# Editing a minibinder against KdsC

The target is bacterial 3-deoxy-D-manno-octulosonate 8-phosphate phosphatase KdsC.

Target sequence: MIKAVLLDIDGVLTNGKVIVDSQGNEFKSIDFKDIDAVFEMKRRGIKIGLLTGETTPITLFFKERFKPDFFYNGCKNKPAALAEIMEQSGISADEICYAGDGKYDIQIMKLVKYAASPANAIPEVKEISNILLERNGGDGCVWELMEKLQEKMNVH

Starting binder sequence: SPESRERIRRLLGALDRLIEIDRELVANGRVDPRRANRAMIREIKLLAELNESEPPEVQARLEQDPAYQEYARRYAEYKRRD

Backbone model:
């Protein structure tokens, strides 16, 4: 039974790319299906975490837009964030799903029961995943994840 | 360094205890889940401490350690049971 879903931002909620203009402004796109999925999981009592290695101003938009229960920016030591989440919430690792796409996701993905990767994740990440998503990051993969997890979620 | 080796040894010993708790859960179904969770949190904290205190090449050596590889194999098997 899953009580928390933890998400990397870039490469999961986004396609892992950034558009930059000549003034250095950064632009990322979000699929509304993934926003809907996050709020539906929250409505079902699932705790939502966002973990990102980035500290740029756009990460605060993700915090505001998704309203996660846990938010870690500047976080390359994702096992440390996992320990804090488990300690504060009482949720165990076998009640957690983590979705990631890159090398900094590998340790936390090996520690949680459910490791999910979007279709465009790096091969090493896919190799350790037990939930392989058919959609790319930023293209509804979190909506797909929610659907694959429905039988593992509590009915309220 | 000798300090790094000692920290890795403590992590691996703690992972063995976590594997013991998991084995008891499978055999008996009677291990207190909260005690098991606190033990897991402690082991994750040791790994996180290693990530903060050691250069990447030391961390790569941990991944080649036979005891760490055995933990990873056992945990992958545990994940497959679900």
């Amino acid at each position: 039974m899953i009580k928390a879903v933890l998400l990397d931002i870039d490469g999961v909620l986004t396609n892992g790319k950034v558009i930059v203009d000549s003034q250095g402004n950064e632009f990322k796109s979000i699929d509304f299906k993934d926003i809907d999925a996050v709020f539906e999981m929250k409505r079902r009592g699932i705790k939502i975490g966002l973990l990102t290695g980035e500290t740029t101003p756009i990460t605060l938009f993700f915090k505001e837009r998704f309203k996660p229960d846990f938010f870690y920016n500047g976080c390359k030591n994702k096992p440390a964030a996992l320990a804090e989440i488990m300690e504060q919430s009482g949720i165990s690792a076998d009640e957690i799903c983590y979705a990631g796409d890159g090398k900094y996701d590998i340790q936390i993905m090996k520690l949680v029961k459910y490791a999910a990767s979007p279709a465009n994740a790096i091969p090493e990440v896919k190799e350790i995943s037990n939930i392989l998503l058919e959609r790319n990051g930023g293209d509804g993969c979190v909506w797909e994840l929610m659907e694959k997890l429905q039988e593992k979620m509590n009915v309220h | 360094s000798p300090e790094s080796r000692e920290r890795i040894r403590r992590l691996l010993g703690a992972l063995d205890r976590l594997i013991e708790i998991d084995r008891e859960l499978v055999a008996n179904g009677r291990v207190d889940p909260r005690r098991a969770n606190r033990a897991m949190i402690r082991e994750i904290k040791l790994l996180a401490e290693l990530n903060e205190s050691e250069p990447p090449e030391v961390q790569a050596r941990l991944e080649q350690d036979p005891a760490y590889q055995e933990y990873a194999r056992r945990y992958a098997e545990y994940k497959r049971r679900d």

All structures here are computed, so every effect on binding is a prediction rather than a measurement.

## Round 1: A48N

A48N, in the binder's second helix, is predicted to weaken binding sharply. Ala48 rests against target Ala80, and its backbone hydrogen-bonds to target Asn77. The variant has no reliable pose, possibly because asparagine needs more room than this close approach allows.

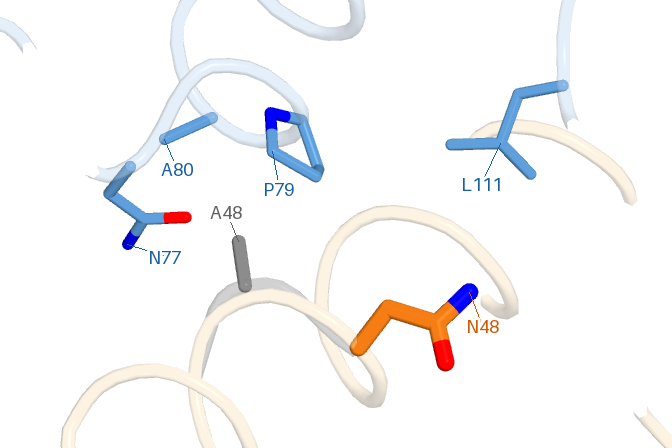
A48N overlaid on the parent pose near target Asn77 and Ala80, with the old side chain gray, the new one orange and target residues blue. Here and below, any dashes link polar atoms that lie close in one sampled model; the text goes by what most predictions agree on, which may be fewer bonds.

## Round 2: Y78V

In the fourth helix, Y78V is predicted to weaken binding. Tyr78 lies against target Asp94 and hydrogen-bonds to it. Valine lacks both the reach and the hydroxyl, which may explain why the variant's placement is uncertain.

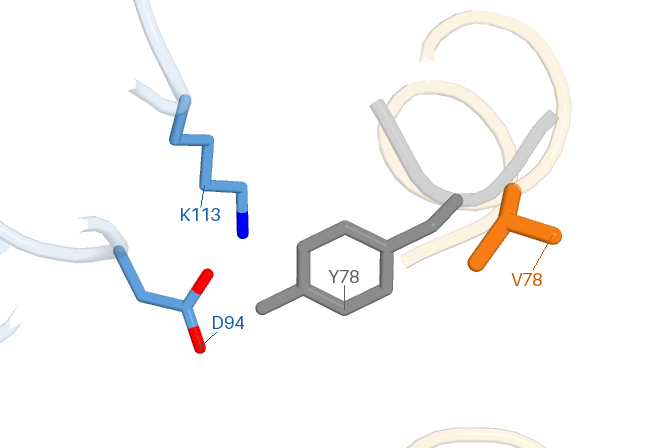
Y78V with target Asp94 and Lys113.

## Round 3: A48H

A48H is predicted to weaken binding greatly. A ring replaces the methyl group beside target Ala80, and no dependable pose emerges. As with asparagine, crowding is the likely cause.

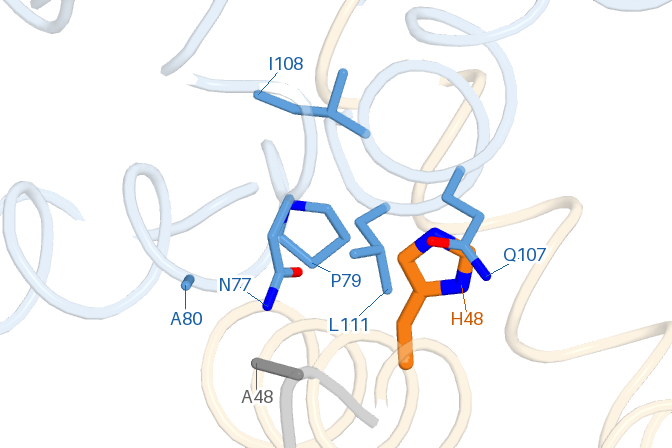
A48H overlaid on the parent pose near target Asn77, Pro79 and Ala80.

## Round 4: N37T

With N37T, in the second helix, predicted binding weakens substantially. Asn37 sits against target Ser92, whereas the threonine variant cannot be placed reliably. A shorter side chain may suit this target loop poorly, though the modest original contact hardly explains so large a loss.

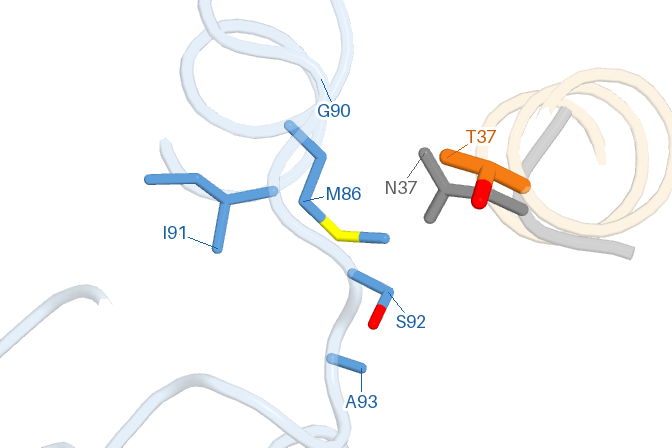
N37T with target Met86, Ile91 and Ser92.

## Round 5: Y71L

The fourth-helix edit Y71L is predicted to weaken binding severely. Tyr71 only grazes target Leu111, yet replacing it leaves the pose uncertain. The contacts do not account for this; the ring might support the binder's own fold.

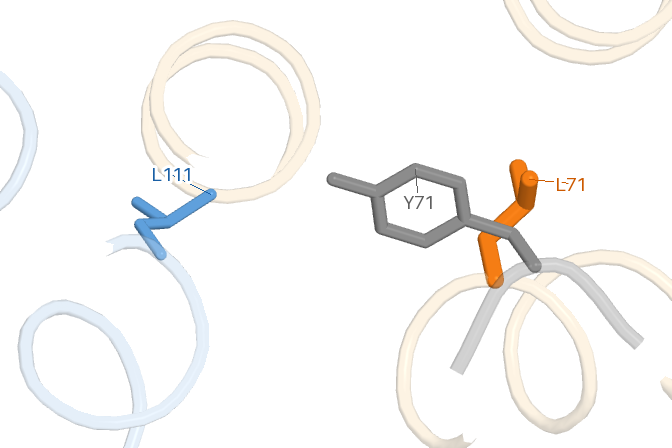
Y71L overlaid on the parent pose beside target Leu111.

## Round 6: D82E

D82E, at the binder's C-terminus, leaves predicted binding about the same. Asp82 brushes target Lys113, while Glu82 finds no lasting partner, and binder Ile44 loses contact with target Leu82. The tip of the chain seems to contribute little, and the edit is not kept.

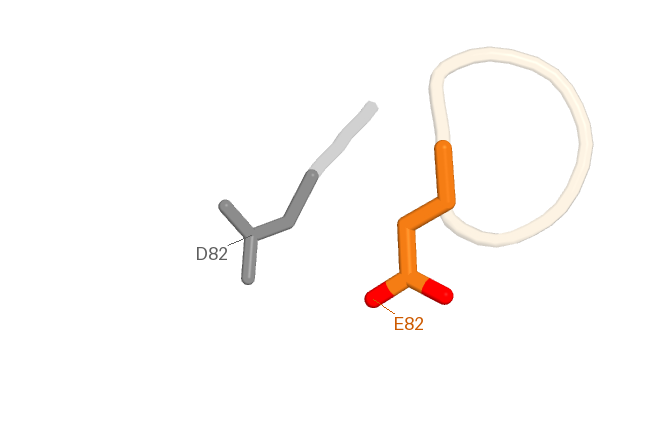
D82E with the old binder overlaid on the new pose and no target residue near enough to draw.

## Round 7: N51R

N51R is predicted to weaken binding by a wide margin. From the second helix, Asn51 hydrogen-bonds to target Asn77 and Gln107. The variant has no trustworthy pose, suggesting that long, charged arginine cannot replace a compact amide that both donates and accepts hydrogen bonds.

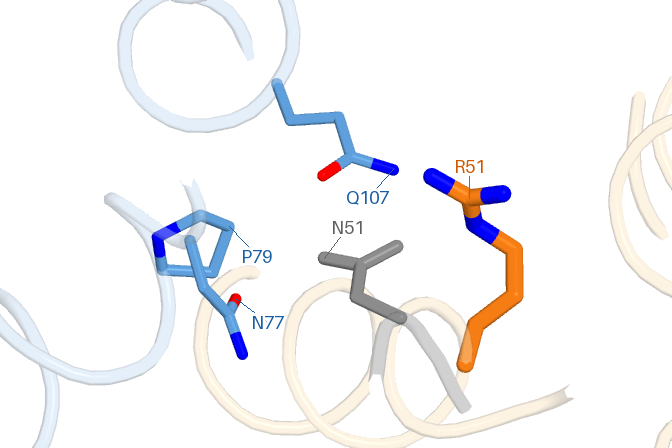
N51R overlaid on the parent pose near target Asn77, Pro79 and Gln107.

## Round 8: E43A

E43A, in the second helix, is predicted to strengthen binding greatly. Neither Glu43 nor Ala43 touches the target consistently, so direct contacts offer no explanation. Alanine may stabilize the helix or remove an unfavorable charge beside the binder's hydrophobic face. The edit enters the parent sequence.

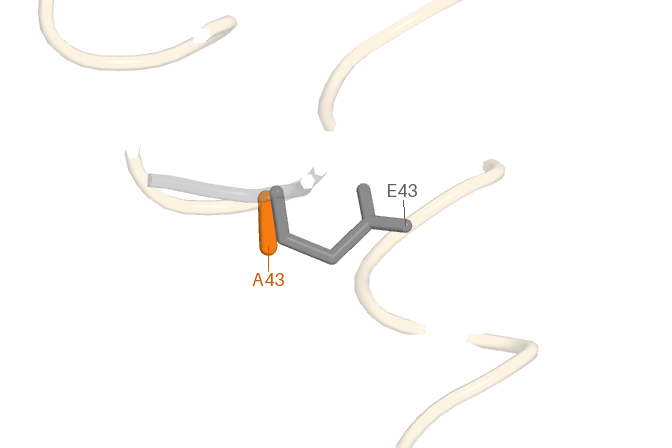
E43A, with no target residue near enough to draw.

## Round 9: K79R

The fourth-helix edit K79R is predicted to strengthen binding. Lys79 hydrogen-bonds to the target backbone at Met109 and Val112. Arg79 instead bonds to the backbone at Lys113 and Ile128, and to target Asn130, while still lying against Lys113. Binder Tyr75 also gains backbone partners in target Val112 and Lys113. Arginine's broad, donor-rich head probably suits these exposed carbonyls. The parent sequence becomes E43A/K79R.

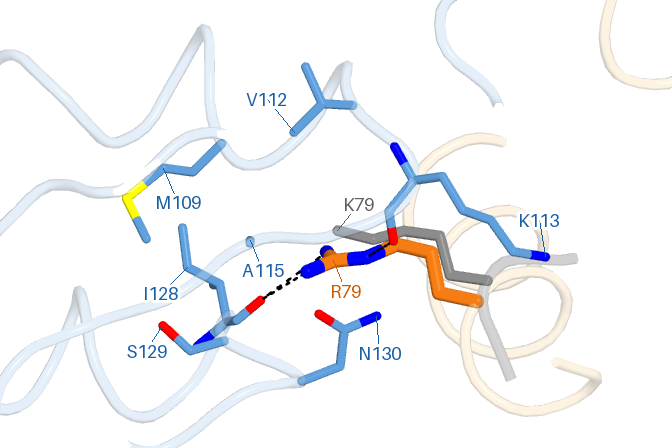
K79R with target Met109, Val112, Lys113, Ile128 and Asn130.

## Round 10: N37A

N37A is predicted to weaken binding sharply. The amide side chain beside target Ser92 is gone, and the pose becomes uncertain. Together with the threonine result, this suggests that asparagine's length or polar group matters here.

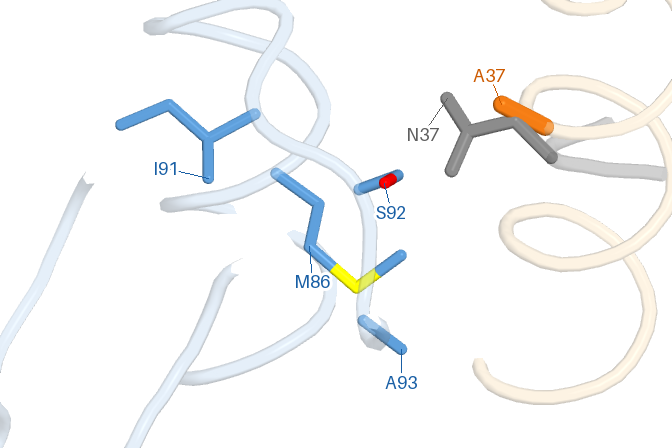
N37A with target Met86, Ser92 and Ala93.

## Round 11: A48M

With A48M, predicted binding weakens drastically. Alanine's close fit at target Asn77 and Ala80 gives way to an unresolved placement. A flexible, nonpolar replacement fares like the polar ones, pointing to size as the problem.

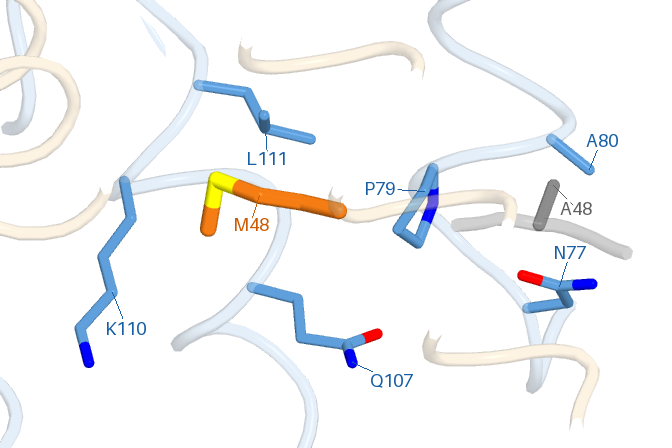
A48M overlaid on the parent pose near target Asn77, Pro79 and Ala80.

## Round 12: I44M

I44M, in the second helix, is predicted to weaken binding greatly. Ile44 nestles among target Pro79, Leu82, Ala83, Met86 and Leu111. Met44 keeps all but Pro79, and binder Arg79 loses its hydrogen bond to target Asn130. This hydrophobic patch appears to prefer isoleucine's branched shape to a flexible chain.

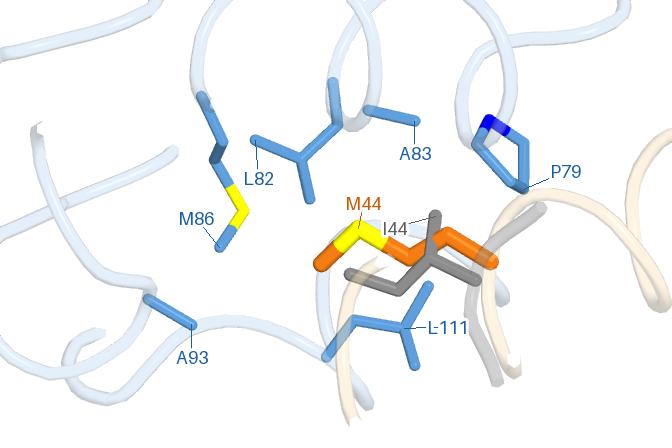
I44M with target Pro79, Leu82, Ala83, Met86 and Leu111.

## Round 13: Y75R

In the fourth helix, Y75R is predicted to strengthen binding. Tyr75 lies against target Lys110, Leu111 and Val112 and hydrogen-bonds to the backbone from Leu111 to Lys113. Of these contacts, Arg75 keeps only the Leu111 hydrogen bond, but it adds a salt bridge to target Asp94.

Binder Arg79 also rearranges, trading its bond to the target backbone at Lys113 for bonds at Met109 and Val112. It loses a hydrogen bond to target Asn130 and settles against target Lys110. The new charge pair plausibly outweighs the lost ring packing. The parent sequence becomes E43A/Y75R/K79R.

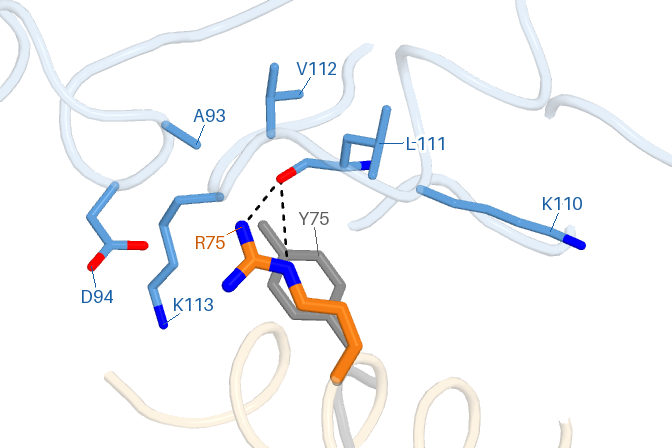
Y75R with target Asp94, Lys110, Leu111 and Val112.

## Round 14: I44M

On the updated parent sequence, I44M is again predicted to weaken binding greatly. Met44 still misses target Pro79, and this time binder Met40 loses target Ala93 and Leu111. The repeat supports a local mismatch in shape.

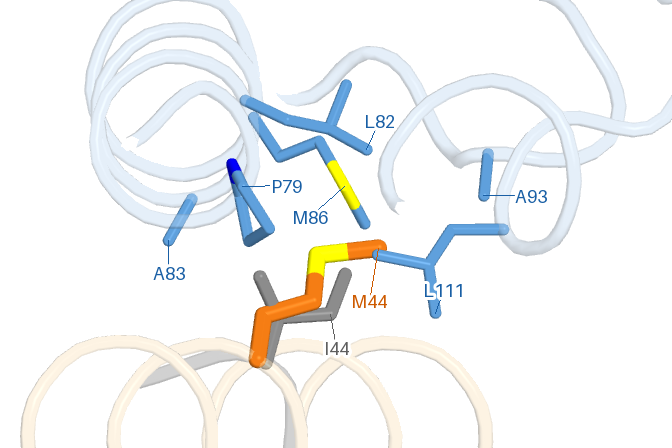
I44M with target Pro79, Met86, Ala93 and Leu111.

## Round 15: M40Q

The second-helix edit M40Q is predicted to weaken binding severely. Met40 presses against target Met86, Ala93 and Leu111, whereas Gln40 only skims the surface. Binder Ile44 loses target Leu82, and binder Leu47 loses target Pro79 and Gln107. New contacts from binder Asn37 and Lys45 do not make up the difference. A polar amide is probably a poor match for this nonpolar surface.

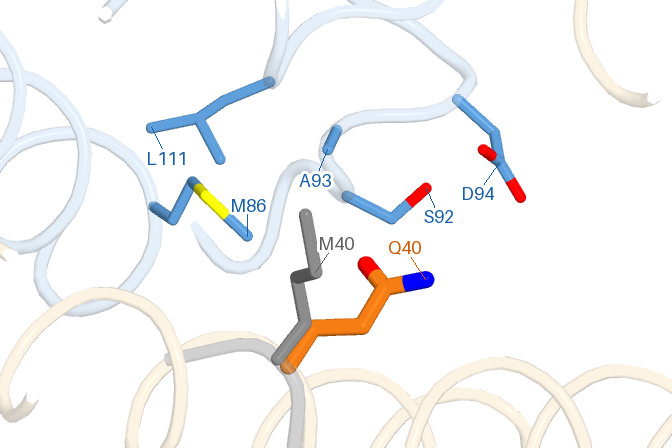
M40Q with target Met86, Ala93 and Leu111.

## Round 16: A48E

A48E brings a large predicted weakening of binding. In the parent sequence, Ala48 fits against target Pro79 and Ala80, but the glutamate variant finds no reliable pose. Extra bulk is again the likely cause, perhaps compounded by burying a charge.

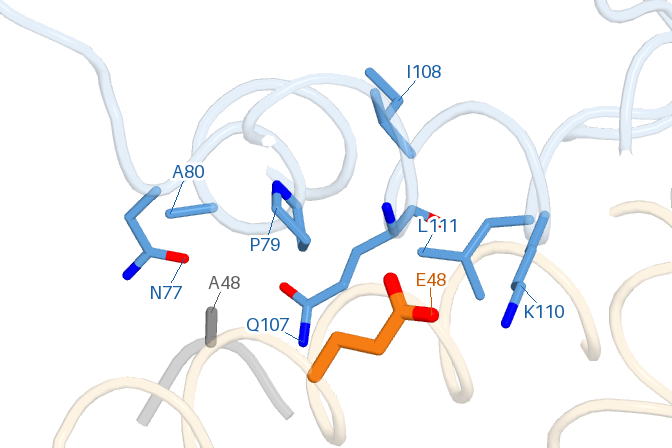
A48E overlaid on the parent pose near target Asn77, Pro79 and Ala80.

## Round 17: I44F

I44F is predicted to weaken binding drastically. Phe44 holds none of isoleucine's hydrophobic contacts, and the binder shifts. Its Asn37 leaves target Ser92, and its Met40 leaves target Met86 and Ala93. The rigid ring seems too large for the site.

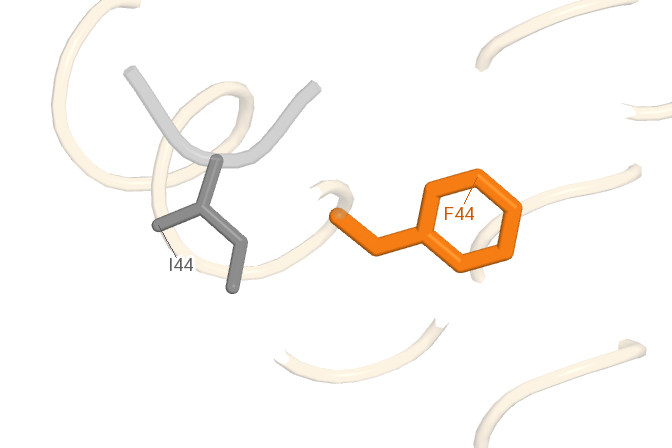
I44F with the old binder overlaid on the new pose and no target residue near enough to draw.

## Round 18: I44L

With I44L, binding is predicted to weaken. Leu44 retains target Pro79, Leu82, Ala83 and Leu111 but loses Met86. Binder Asn37 gains contacts with target Met86 and Gly90, and binder Tyr71 with target Leu111. Leucine costs less than methionine or phenylalanine, yet even the position of the branch appears to matter.

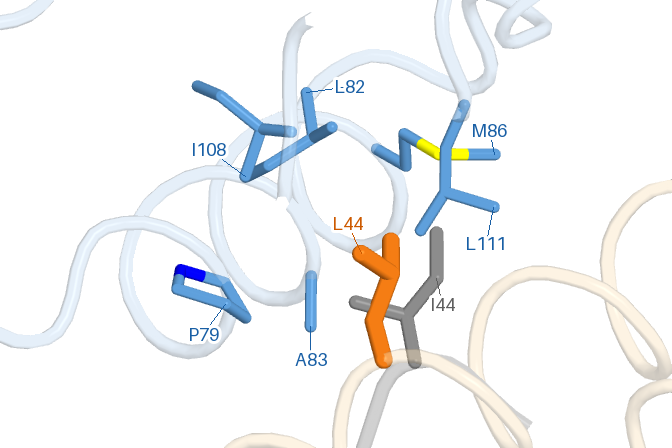
I44L with target Pro79, Leu82, Ala83, Met86 and Leu111.

## Round 19: K45A

K45A, in the second helix, is predicted to leave binding essentially unchanged. Lys45 forms a salt bridge with target Glu87, while Ala45 merely grazes target Ala83. The bridge may be too exposed to water to add much. The parent sequence keeps Lys45.

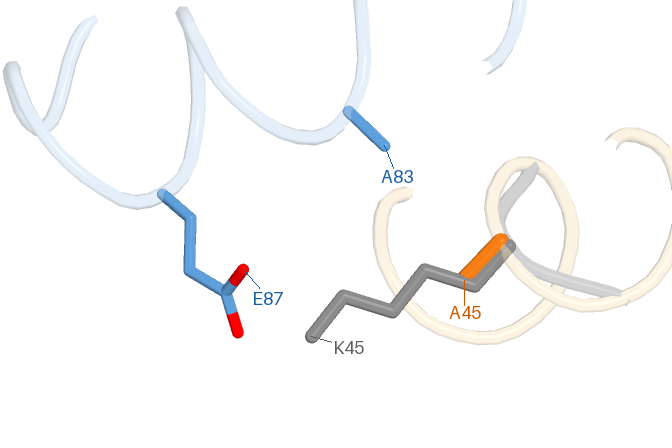
K45A with target Ala83 and Glu87.

## Final design: E43A/Y75R/K79R

The best design carries E43A/Y75R/K79R and is predicted to bind far more strongly than the starting binder, with a confidently modeled interface.

Final binder sequence: SPESRERIRRLLGALDRLIEIDRELVANGRVDPRRANRAMIRAIKLLAELNESEPPEVQARLEQDPAYQEYARRRAEYRRRD

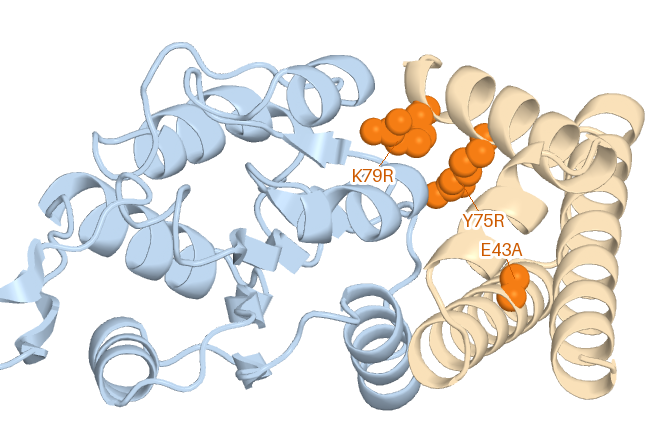
The whole final complex, with the target pale blue, the binder pale orange and the E43A/Y75R/K79R side chains as orange spheres.

## What KdsC wants from a binder

On the binder's second helix, the predictions favor a closely fitted hydrophobic face. Ile44 fills the patch around target Pro79, Met86 and Leu111, flanked by Met40 and the untested Ile41 and Leu47. Position 48 favors tiny alanine. At either end of this face, asparagine is preferred: Asn37 beside target Ser92, and Asn51 between target Asn77 and Gln107. Alanine is strongly favored over glutamate at position 43, despite making no steady contact.

On the fourth helix, the predictions favor long hydrogen-bond donors. Arg75 and Tyr78 engage target Asp94, and Arg79 reaches the target backbone at Met109, Val112 and Ile128. Binder Tyr71 is also worth keeping, although its role is unclear.

The models argue against enlarging binder Ala48 or Asn51, reshaping Ile44, making Met40 polar, or trimming Asn37, Tyr71 or Tyr78. Binder positions 45 and 82 tolerate the edits tried, with no predicted gain.